User: A methionine lies in the middle of this site on the dTTP/UTP pyrophosphatase from Cytophagales. How does a 64-residue minibinder engage it?

Target: MNLAYRLILASKSPRRQKLLRSLEVDFEIRTKDVDEDFPEDLDPNLVSEFLAIKKSEAFDALAENELILTSDTTVICNGKILNKAADYNEAFGMIEMLSGKSHEVITGVCLRTSDQRITFSETTKVTFATLTTAEIDHYIKKYQPFDKAGAYGIQEWIGMIGIEKIEGDFYNVMGLPLHRLYRALLQFIQH

Starting binder: SNFVRQMPMFFYIALRLSREQKVELHDLWTAALETPDDEEARERLRDFVLANGFTEEQLEALVN

Predicted complex (target, then binder):
């Protein structure tokens, strides 16, 4: 893909960097620290897109040839957003809530140039089998999932042994909805 | 690590297995990836994958 822009990924996540690289596009990494606050009355399904936009807006005016990609991923179970767990007890409670149930992983994406903006979100439904207390305890102690929404990573032991069903874009659960992102990037190709 | 290539194949296989077989797949896969020079670990993974009705091509996607 020949982009007419310098693509900039606004993420420190090695996982998102590897995902974007798999689309065979060149990009640079540039990040800004942005608080992840959002209105308490915002529909949970809109939070990841809201935060992707907020991250994009934290950048100053863009050069004419720059295209900034920002994203955010939320985990929603029973209408409740599961943020990063602060400690063992909070992580255990989150994974207990996910155990034996379906939840949604929603990634919001914002593509912005100096004169246009494209935003979207992608939802994937994930179903865990019932997890035992011993399995939850083992995962938290060994993998320390305090840097992950919902207190788990799909690519880790608990996802590998515990997931029964995935409905939607698998890459979306890993951090970027690659199919829709590729289609959106086509709007920025050199003619 | 080729995790972008490997993870979709891992989940394609795992979702067609029982809970106990998922654990066995994880353990065999982890062992094969952690010790790439261990022919026995690789062969155990291969035997498991083929015995459960998956192909050599799917095994290649899982490990490469």
């Amino acid at each position: 893909m020949n982009l007419a822009y310098r693509l900039i990924l606004a993420s420190k996540s090695p996982r998102r960097q590897k995902l974007l690289r798999s689309l065979e596009v060149d990009f640079e990494i540039r990040t800004k620290d942005v608080d992840e606050d959002f209105p308490e009355d915002l529909d949970p399904n809109l939070v990841s897109e809201f935060l992707a936009i907020k991250k994009s807006e934290a950048f100053d005016a863009l050069a004419e040839n720059e295209l900034i990609l920002t994203s955010d991923t939320t985990v929603i179970c029973n209408g409740k957003i599961l943020n990063k767990a602060a400690d063992y007890n909070e992580a255990f409670g989150m994974i207990e809530m996910l155990s034996g149930k379906s939840h949604e992983v929603i990634t919001g994406v914002c593509l912005r140039t100096s004169d246009q903006r494209i935003t979207f979100s992608e939802t994937t439904k994930v179903t865990f089998a019932t997890l035992t207390t011993a399995e939850i305890d083992h995962y938290i102690k060994k993998y320390q999932p305090f840097d992950k929404a919902g207190a788990y990573g799909i690519q880790e032991w608990i996802g590998m042994i515990g997931i029964e069903k995935i409905e939607g874009d698998f890459y979306n659960v890993m951090g970027l909805p690659l199919h829709r992102l590729y289609r959106a990037l086509l709007q920025f190709i050199q003619h | 690590s080729n995790f972008v290539r490997q993870m979709p194949m891992f989940f394609y296989i795992a979702l067609r297995l029982s809970r106990e077989q998922k654990v066995e797949l994880h353990d065999l896969w982890t062992a094969a990836l952690e010790t790439p020079d261990d022919e026995e670990a690789r062969e155990r993974l291969r035997d498991f994958v083929l015995a459960n009705g998956f192909t050599e091509e799917q095994l290649e996607a899982l490990v490469n």

Reply: That is the target's M160, which meets both of the binder's first two helices. Helix 1 also lies against the target's F170 and Y171, while helix 2 reaches W157, I161 and E135. All structures and binding outcomes here are model predictions, with nothing measured in an assay.

User: Take that binder as the reference. What happens with M to K at position 7 and L to R at position 15?

Reply: The candidate is predicted to bind far worse, and cannot be placed reliably. In the reference, M7 touches the target's Q155, M160 and F170, and L15 touches I163, E164 and I166. Charge probably suits these largely nonpolar surfaces poorly, though either mutation could be responsible.

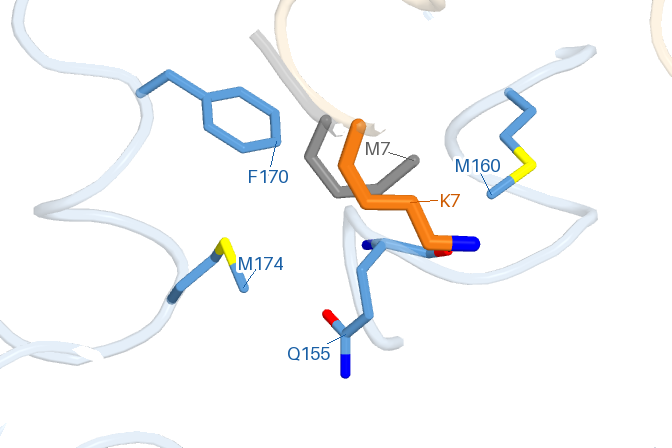
M to K at position 7 beside target Q155, M160, F170 and M174, with the old side chain gray, the new orange and target residues blue. Here and below, any dashes link polar atoms that lie close in one sampled model; some don't hold up in repeat predictions, and the text doesn't count them.

User: And L to Q at position 15 alone?

Reply: It underperforms in silico. Glutamine touches the target's K165 and hydrogen-bonds to the I166 backbone, but gives up leucine's packing, and binder V4 loses target K18. The new bond apparently cannot replace a hydrophobic fit against the isoleucines.

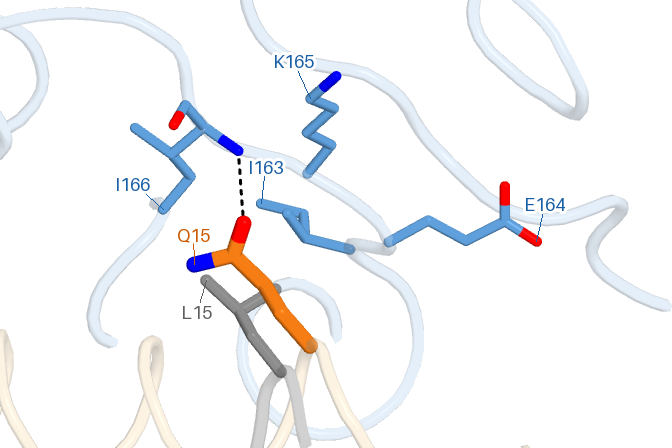
L to Q at position 15, with target I163, E164, K165 and I166.

User: How about F to I at position 3 with F to W at position 10?

Reply: Predicted binding is far worse. The reference rests F3 on the target's M174 and F10 on M160. Both replacements are hydrophobic but differently shaped, and without a dependable pose the cause stays open.

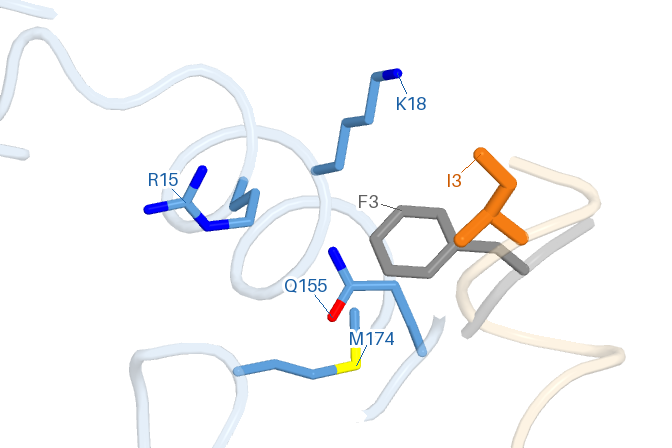
F to I at position 3, with target R15, K18, Q155 and M174.

User: M to V at position 7, with H to Y at position 26?

Reply: This candidate outperforms the reference in silico and takes its place. Compact V7 keeps methionine's partners and adds the target's M174. Y26 still lies against the target's W157, M160 and I161, and its hydroxyl can reach Y143 for a hydrogen bond. Either change might supply the gain.

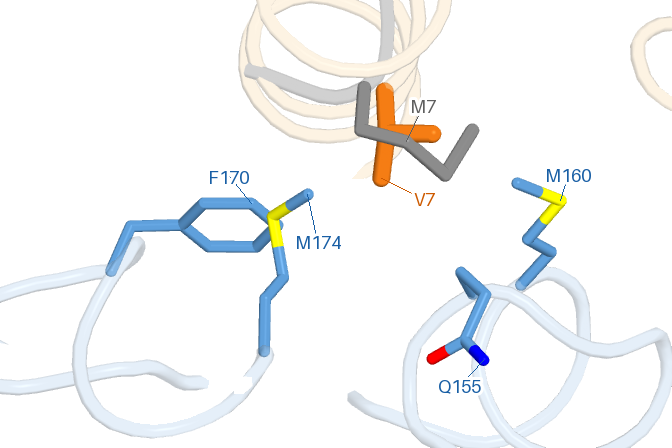
M to V at position 7, with target Q155, M160, F170 and M174.

User: What about V to L at position 4, F to I at position 10 and L to W at position 15?

Reply: The trio underperforms by a wide margin in silico, with no trustworthy pose. V4 normally nestles among the target's K18, L19, S22 and Y171, F10 covers M160, and L15 lies along I163, E164 and I166. Crowding at 4 or 15 is plausible, as is missing the ring at 10.

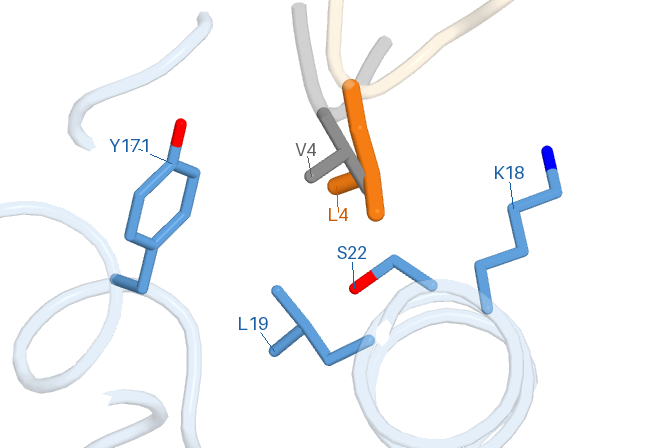
V to L at position 4, with target K18, L19, S22 and Y171.

User: V to T at position 4 and P to N at position 8?

Reply: Together they are predicted to bind far worse, and the placement is uncertain. V4 and P8 share the target's Y171, and P8 also touches F170. Threonine resembles valine in shape, but both mutations bring polar groups to this aromatic patch, which may be costly.

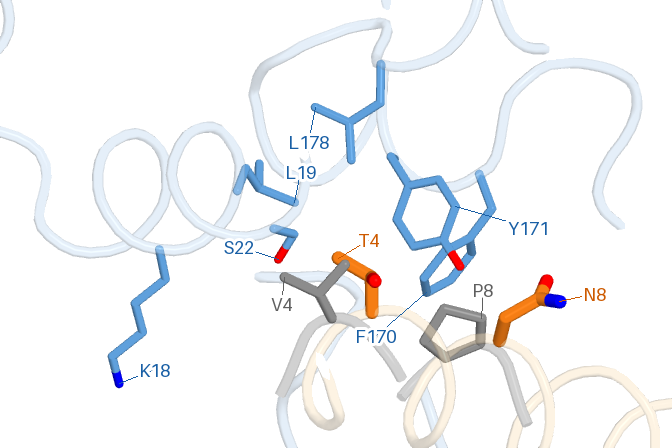
V to T at position 4 and P to N at position 8, with target K18, L19, S22, F170, Y171 and L178.

User: Suppose it is F to Q at position 3 and F to W at position 11.

Reply: That underperforms severely in silico, leaving no credible pose. The reference's F3 touches the target's R15, K18, Q155 and M174, while F11 fills a pocket of I154, G159, M160, I163, I166 and F170. Tryptophan may be too large there, though losing the ring at 3 could also matter.

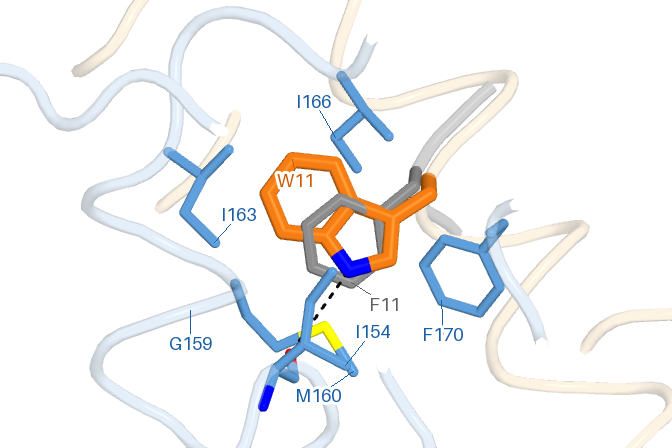
F to W at position 11, with target I154, G159, M160, I163, I166 and F170.

User: And S to Y at position 1 with F to N at position 11?

Reply: The candidate is predicted to bind worse. Y1 only grazes the target's K18, where serine has no lasting contact. Of the pocket residues, N11 retains just F170, while binder L15 loses I166 and Y26 loses I161. A small polar side chain leaving the hydrophobic pocket underfilled is the likelier cause.

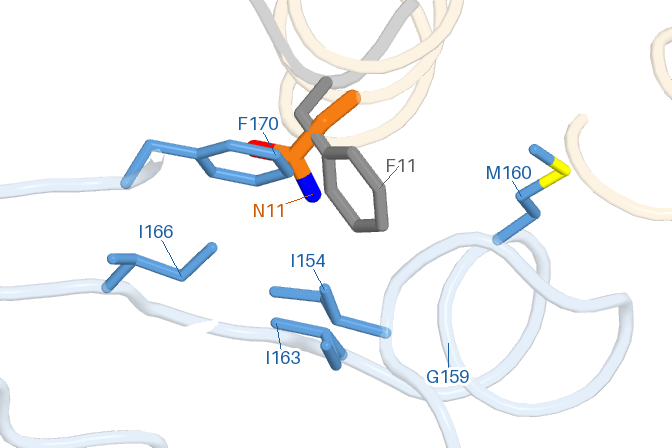
F to N at position 11, with target I154, G159, M160, I163, I166 and F170.

User: What does V to M at position 23 do?

Reply: It performs about the same in silico, so the reference stays. Both side chains touch the target's I161, and the extra length finds no new partner. Elsewhere, binder V4 loses target Y171.

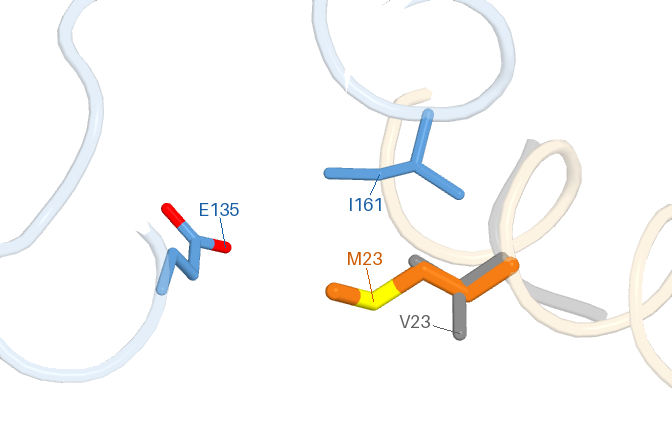
V to M at position 23, with target E135 and I161.

User: R to I at position 19?

Reply: This one is predicted to bind far worse. R19 forms a salt bridge with the target's E135 and hydrogen-bonds to the backbone of T130 and I161. Isoleucine can do neither and makes no stable contact, and binder V7 also loses target M174. Arginine's reach and charge appear to anchor helix 2.

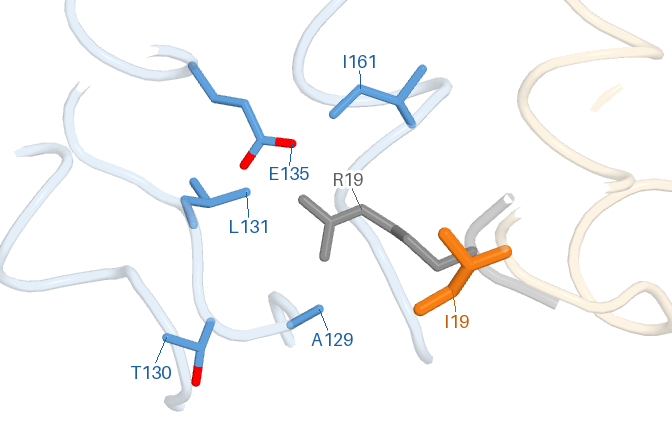
R to I at position 19, with target A129, T130, L131, E135 and I161.

User: How do V to Y at position 23 and Y to M at position 26 fare?

Reply: They underperform in silico. Y23 keeps the target's I161, adds W157 and hydrogen-bonds to E135. M26, however, holds only M160, giving up W157, I161 and the bond to Y143, and binder V7 loses M174. The losses at 26 may outweigh the additions at 23, but neither mutation is seen alone.

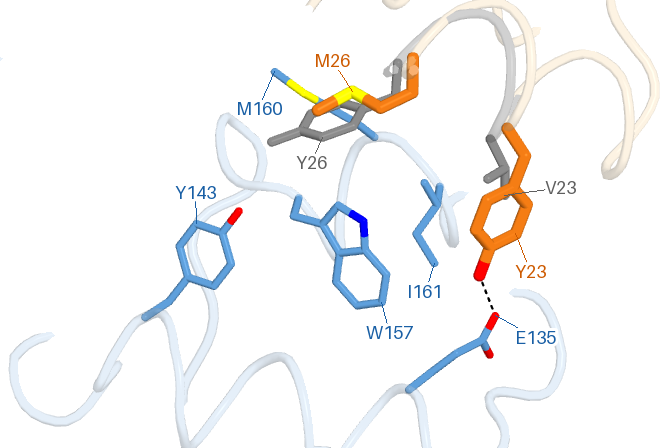
Y to M at position 26 and V to Y at position 23, with target E135, Y143, W157, M160 and I161.

User: What about P to A at position 8?

Reply: Alanine is predicted to bind better, and this becomes the reference. It touches the same target F170 and Y171, while binder F3 loses K18 and M174, and V7 loses M174, so contacts don't explain the gain. Possibly alanine steadies helix 1 by restoring the backbone NH that proline lacks, while staying small and nonpolar.

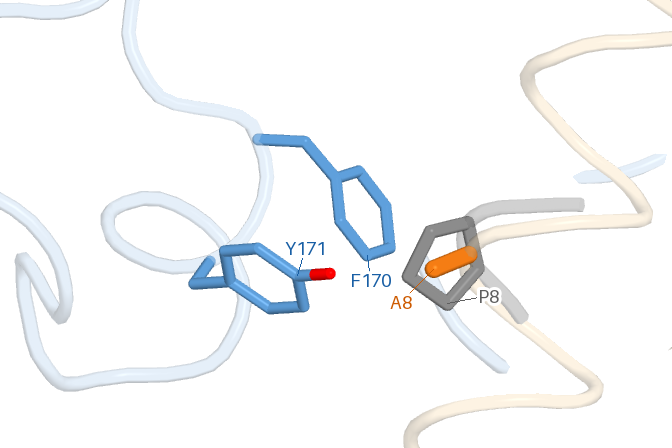
P to A at position 8, with target F170 and Y171.

User: F to Y at position 10, W to F at position 29 and Q to D at position 58?

Reply: The combination outperforms in silico, and all three mutations carry into the reference. Y10 keeps a ring on the target's M160 and adds a hydrogen bond to its backbone. F29 touches M160 as tryptophan does, although binder V7 loses it. Position 58, in helix 4, has no consistent target contact either way. The new bond is a plausible contributor, but its effect isn't isolated.

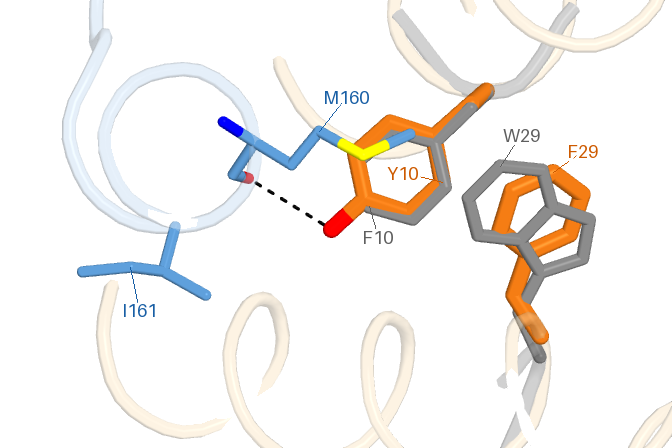
F to Y at position 10 and W to F at position 29, with target M160 and I161.

User: And V to A at position 4?

Reply: It is predicted to bind worse. Alanine keeps the target's Y171 and picks up M174, but loses K18 and L19. Valine's branches seem to fill a space that a lone methyl cannot.

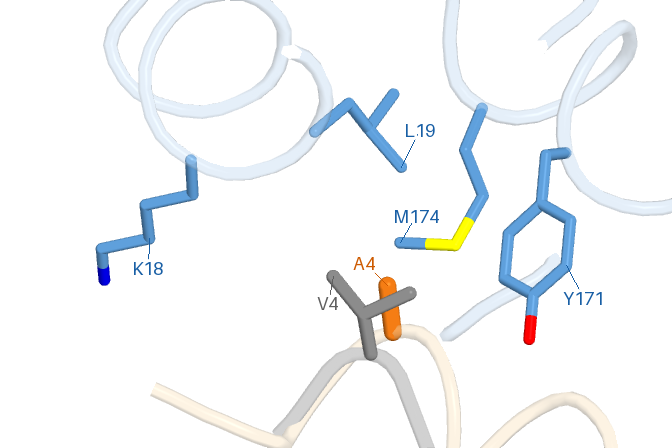
V to A at position 4, with target K18, L19, Y171 and M174.

User: What of V to W at position 4, A to Y at position 8 and Y to S at position 26?

Reply: That candidate underperforms heavily in silico and has no reliable pose. Large rings replace small side chains that sit against the target's Y171, which may cause clashes. Serine also removes the ring lying on the target's W157, M160 and I161, so the blame can't be assigned.

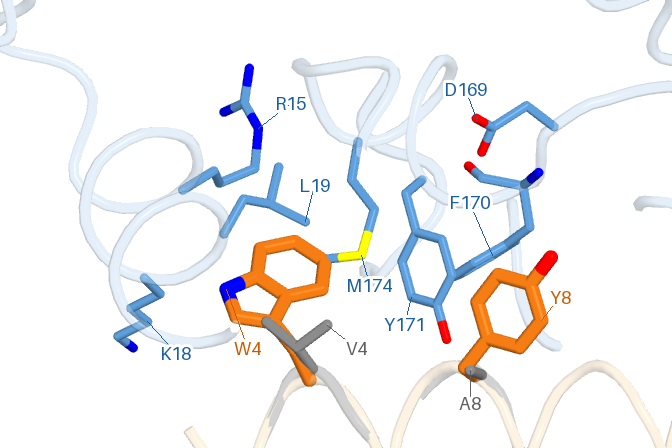
V to W at position 4 and A to Y at position 8, laid onto the reference pose, with target R15, K18, L19, D169, F170, Y171 and M174.

User: L to A at position 15 with Y to W at position 26?

Reply: Binding is predicted to be far worse, with the pose unresolved. Alanine probably cannot match leucine's coverage of target I163 through I166, and tryptophan may not fit tyrosine's place against W157, M160 and I161. Either could account for it.

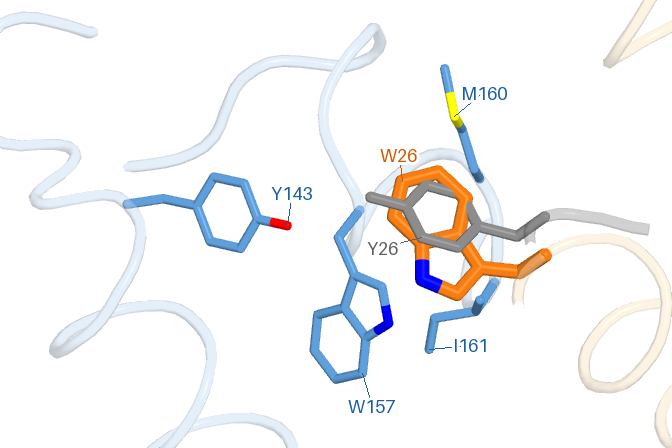
Y to W at position 26, with target Y143, W157, M160 and I161.

User: K to R at position 22?

Reply: It underperforms sharply in silico, despite keeping the charge. K22 lies against the target's I161, whereas R22 touches E164 instead, and binder R19 loses its bond to the I161 backbone. The bulkier tip may disturb that anchor.

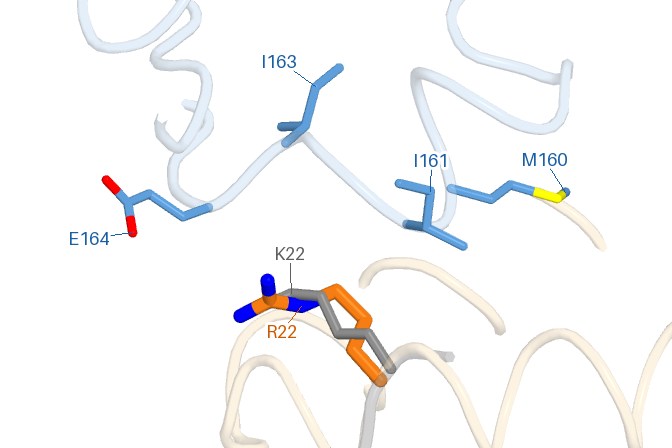
K to R at position 22, with target M160, I161, I163 and E164.

User: Which design is best overall, and what does this target want?

Reply: The best carries V7, A8, Y10, Y26, F29 and D58. It is predicted to bind far better than the start, with a confidently modelled interface.

Final binder: SNFVRQVAMYFYIALRLSREQKVELYDLFTAALETPDDEEARERLRDFVLANGFTEEDLEALVN

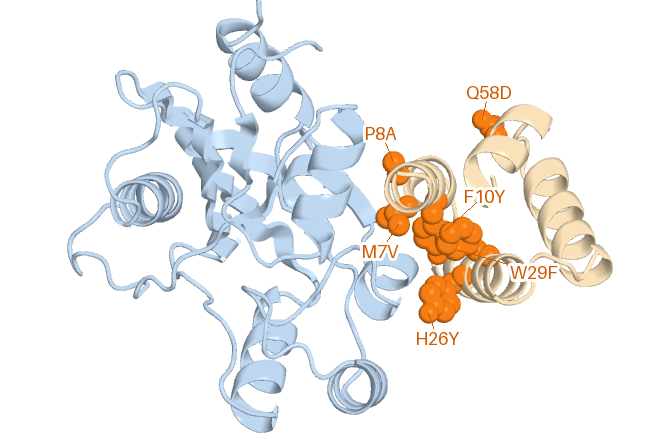
The final complex, with the target pale blue, the binder pale orange and side chains that differ from the start as orange spheres.

On helix 1, the predictions favor closely fitted nonpolar side chains: valine at 4 against the target's K18, L19 and Y171, compact residues at 7 and 8 over F170, phenylalanine at 11 in the hydrophobic pocket, and leucine at 15 along I163 through I166. Around the target's M160 they favor rings, with Y10 also bonding to its backbone, and Y26 and F29 packing from helix 2, though these choices arrive in combinations. That helix needs arginine at 19 for the target's E135 and nearby backbone, and lysine at 22 against I161, while 23 accepts valine or methionine.

The clearest things to avoid are removing R19, arginine at 22, shrinking V4, glutamine at 15 and proline in place of A8. Mixed candidates also suggest keeping polar groups off the nonpolar patches and extra bulk away from positions 4, 8, 11 and 15.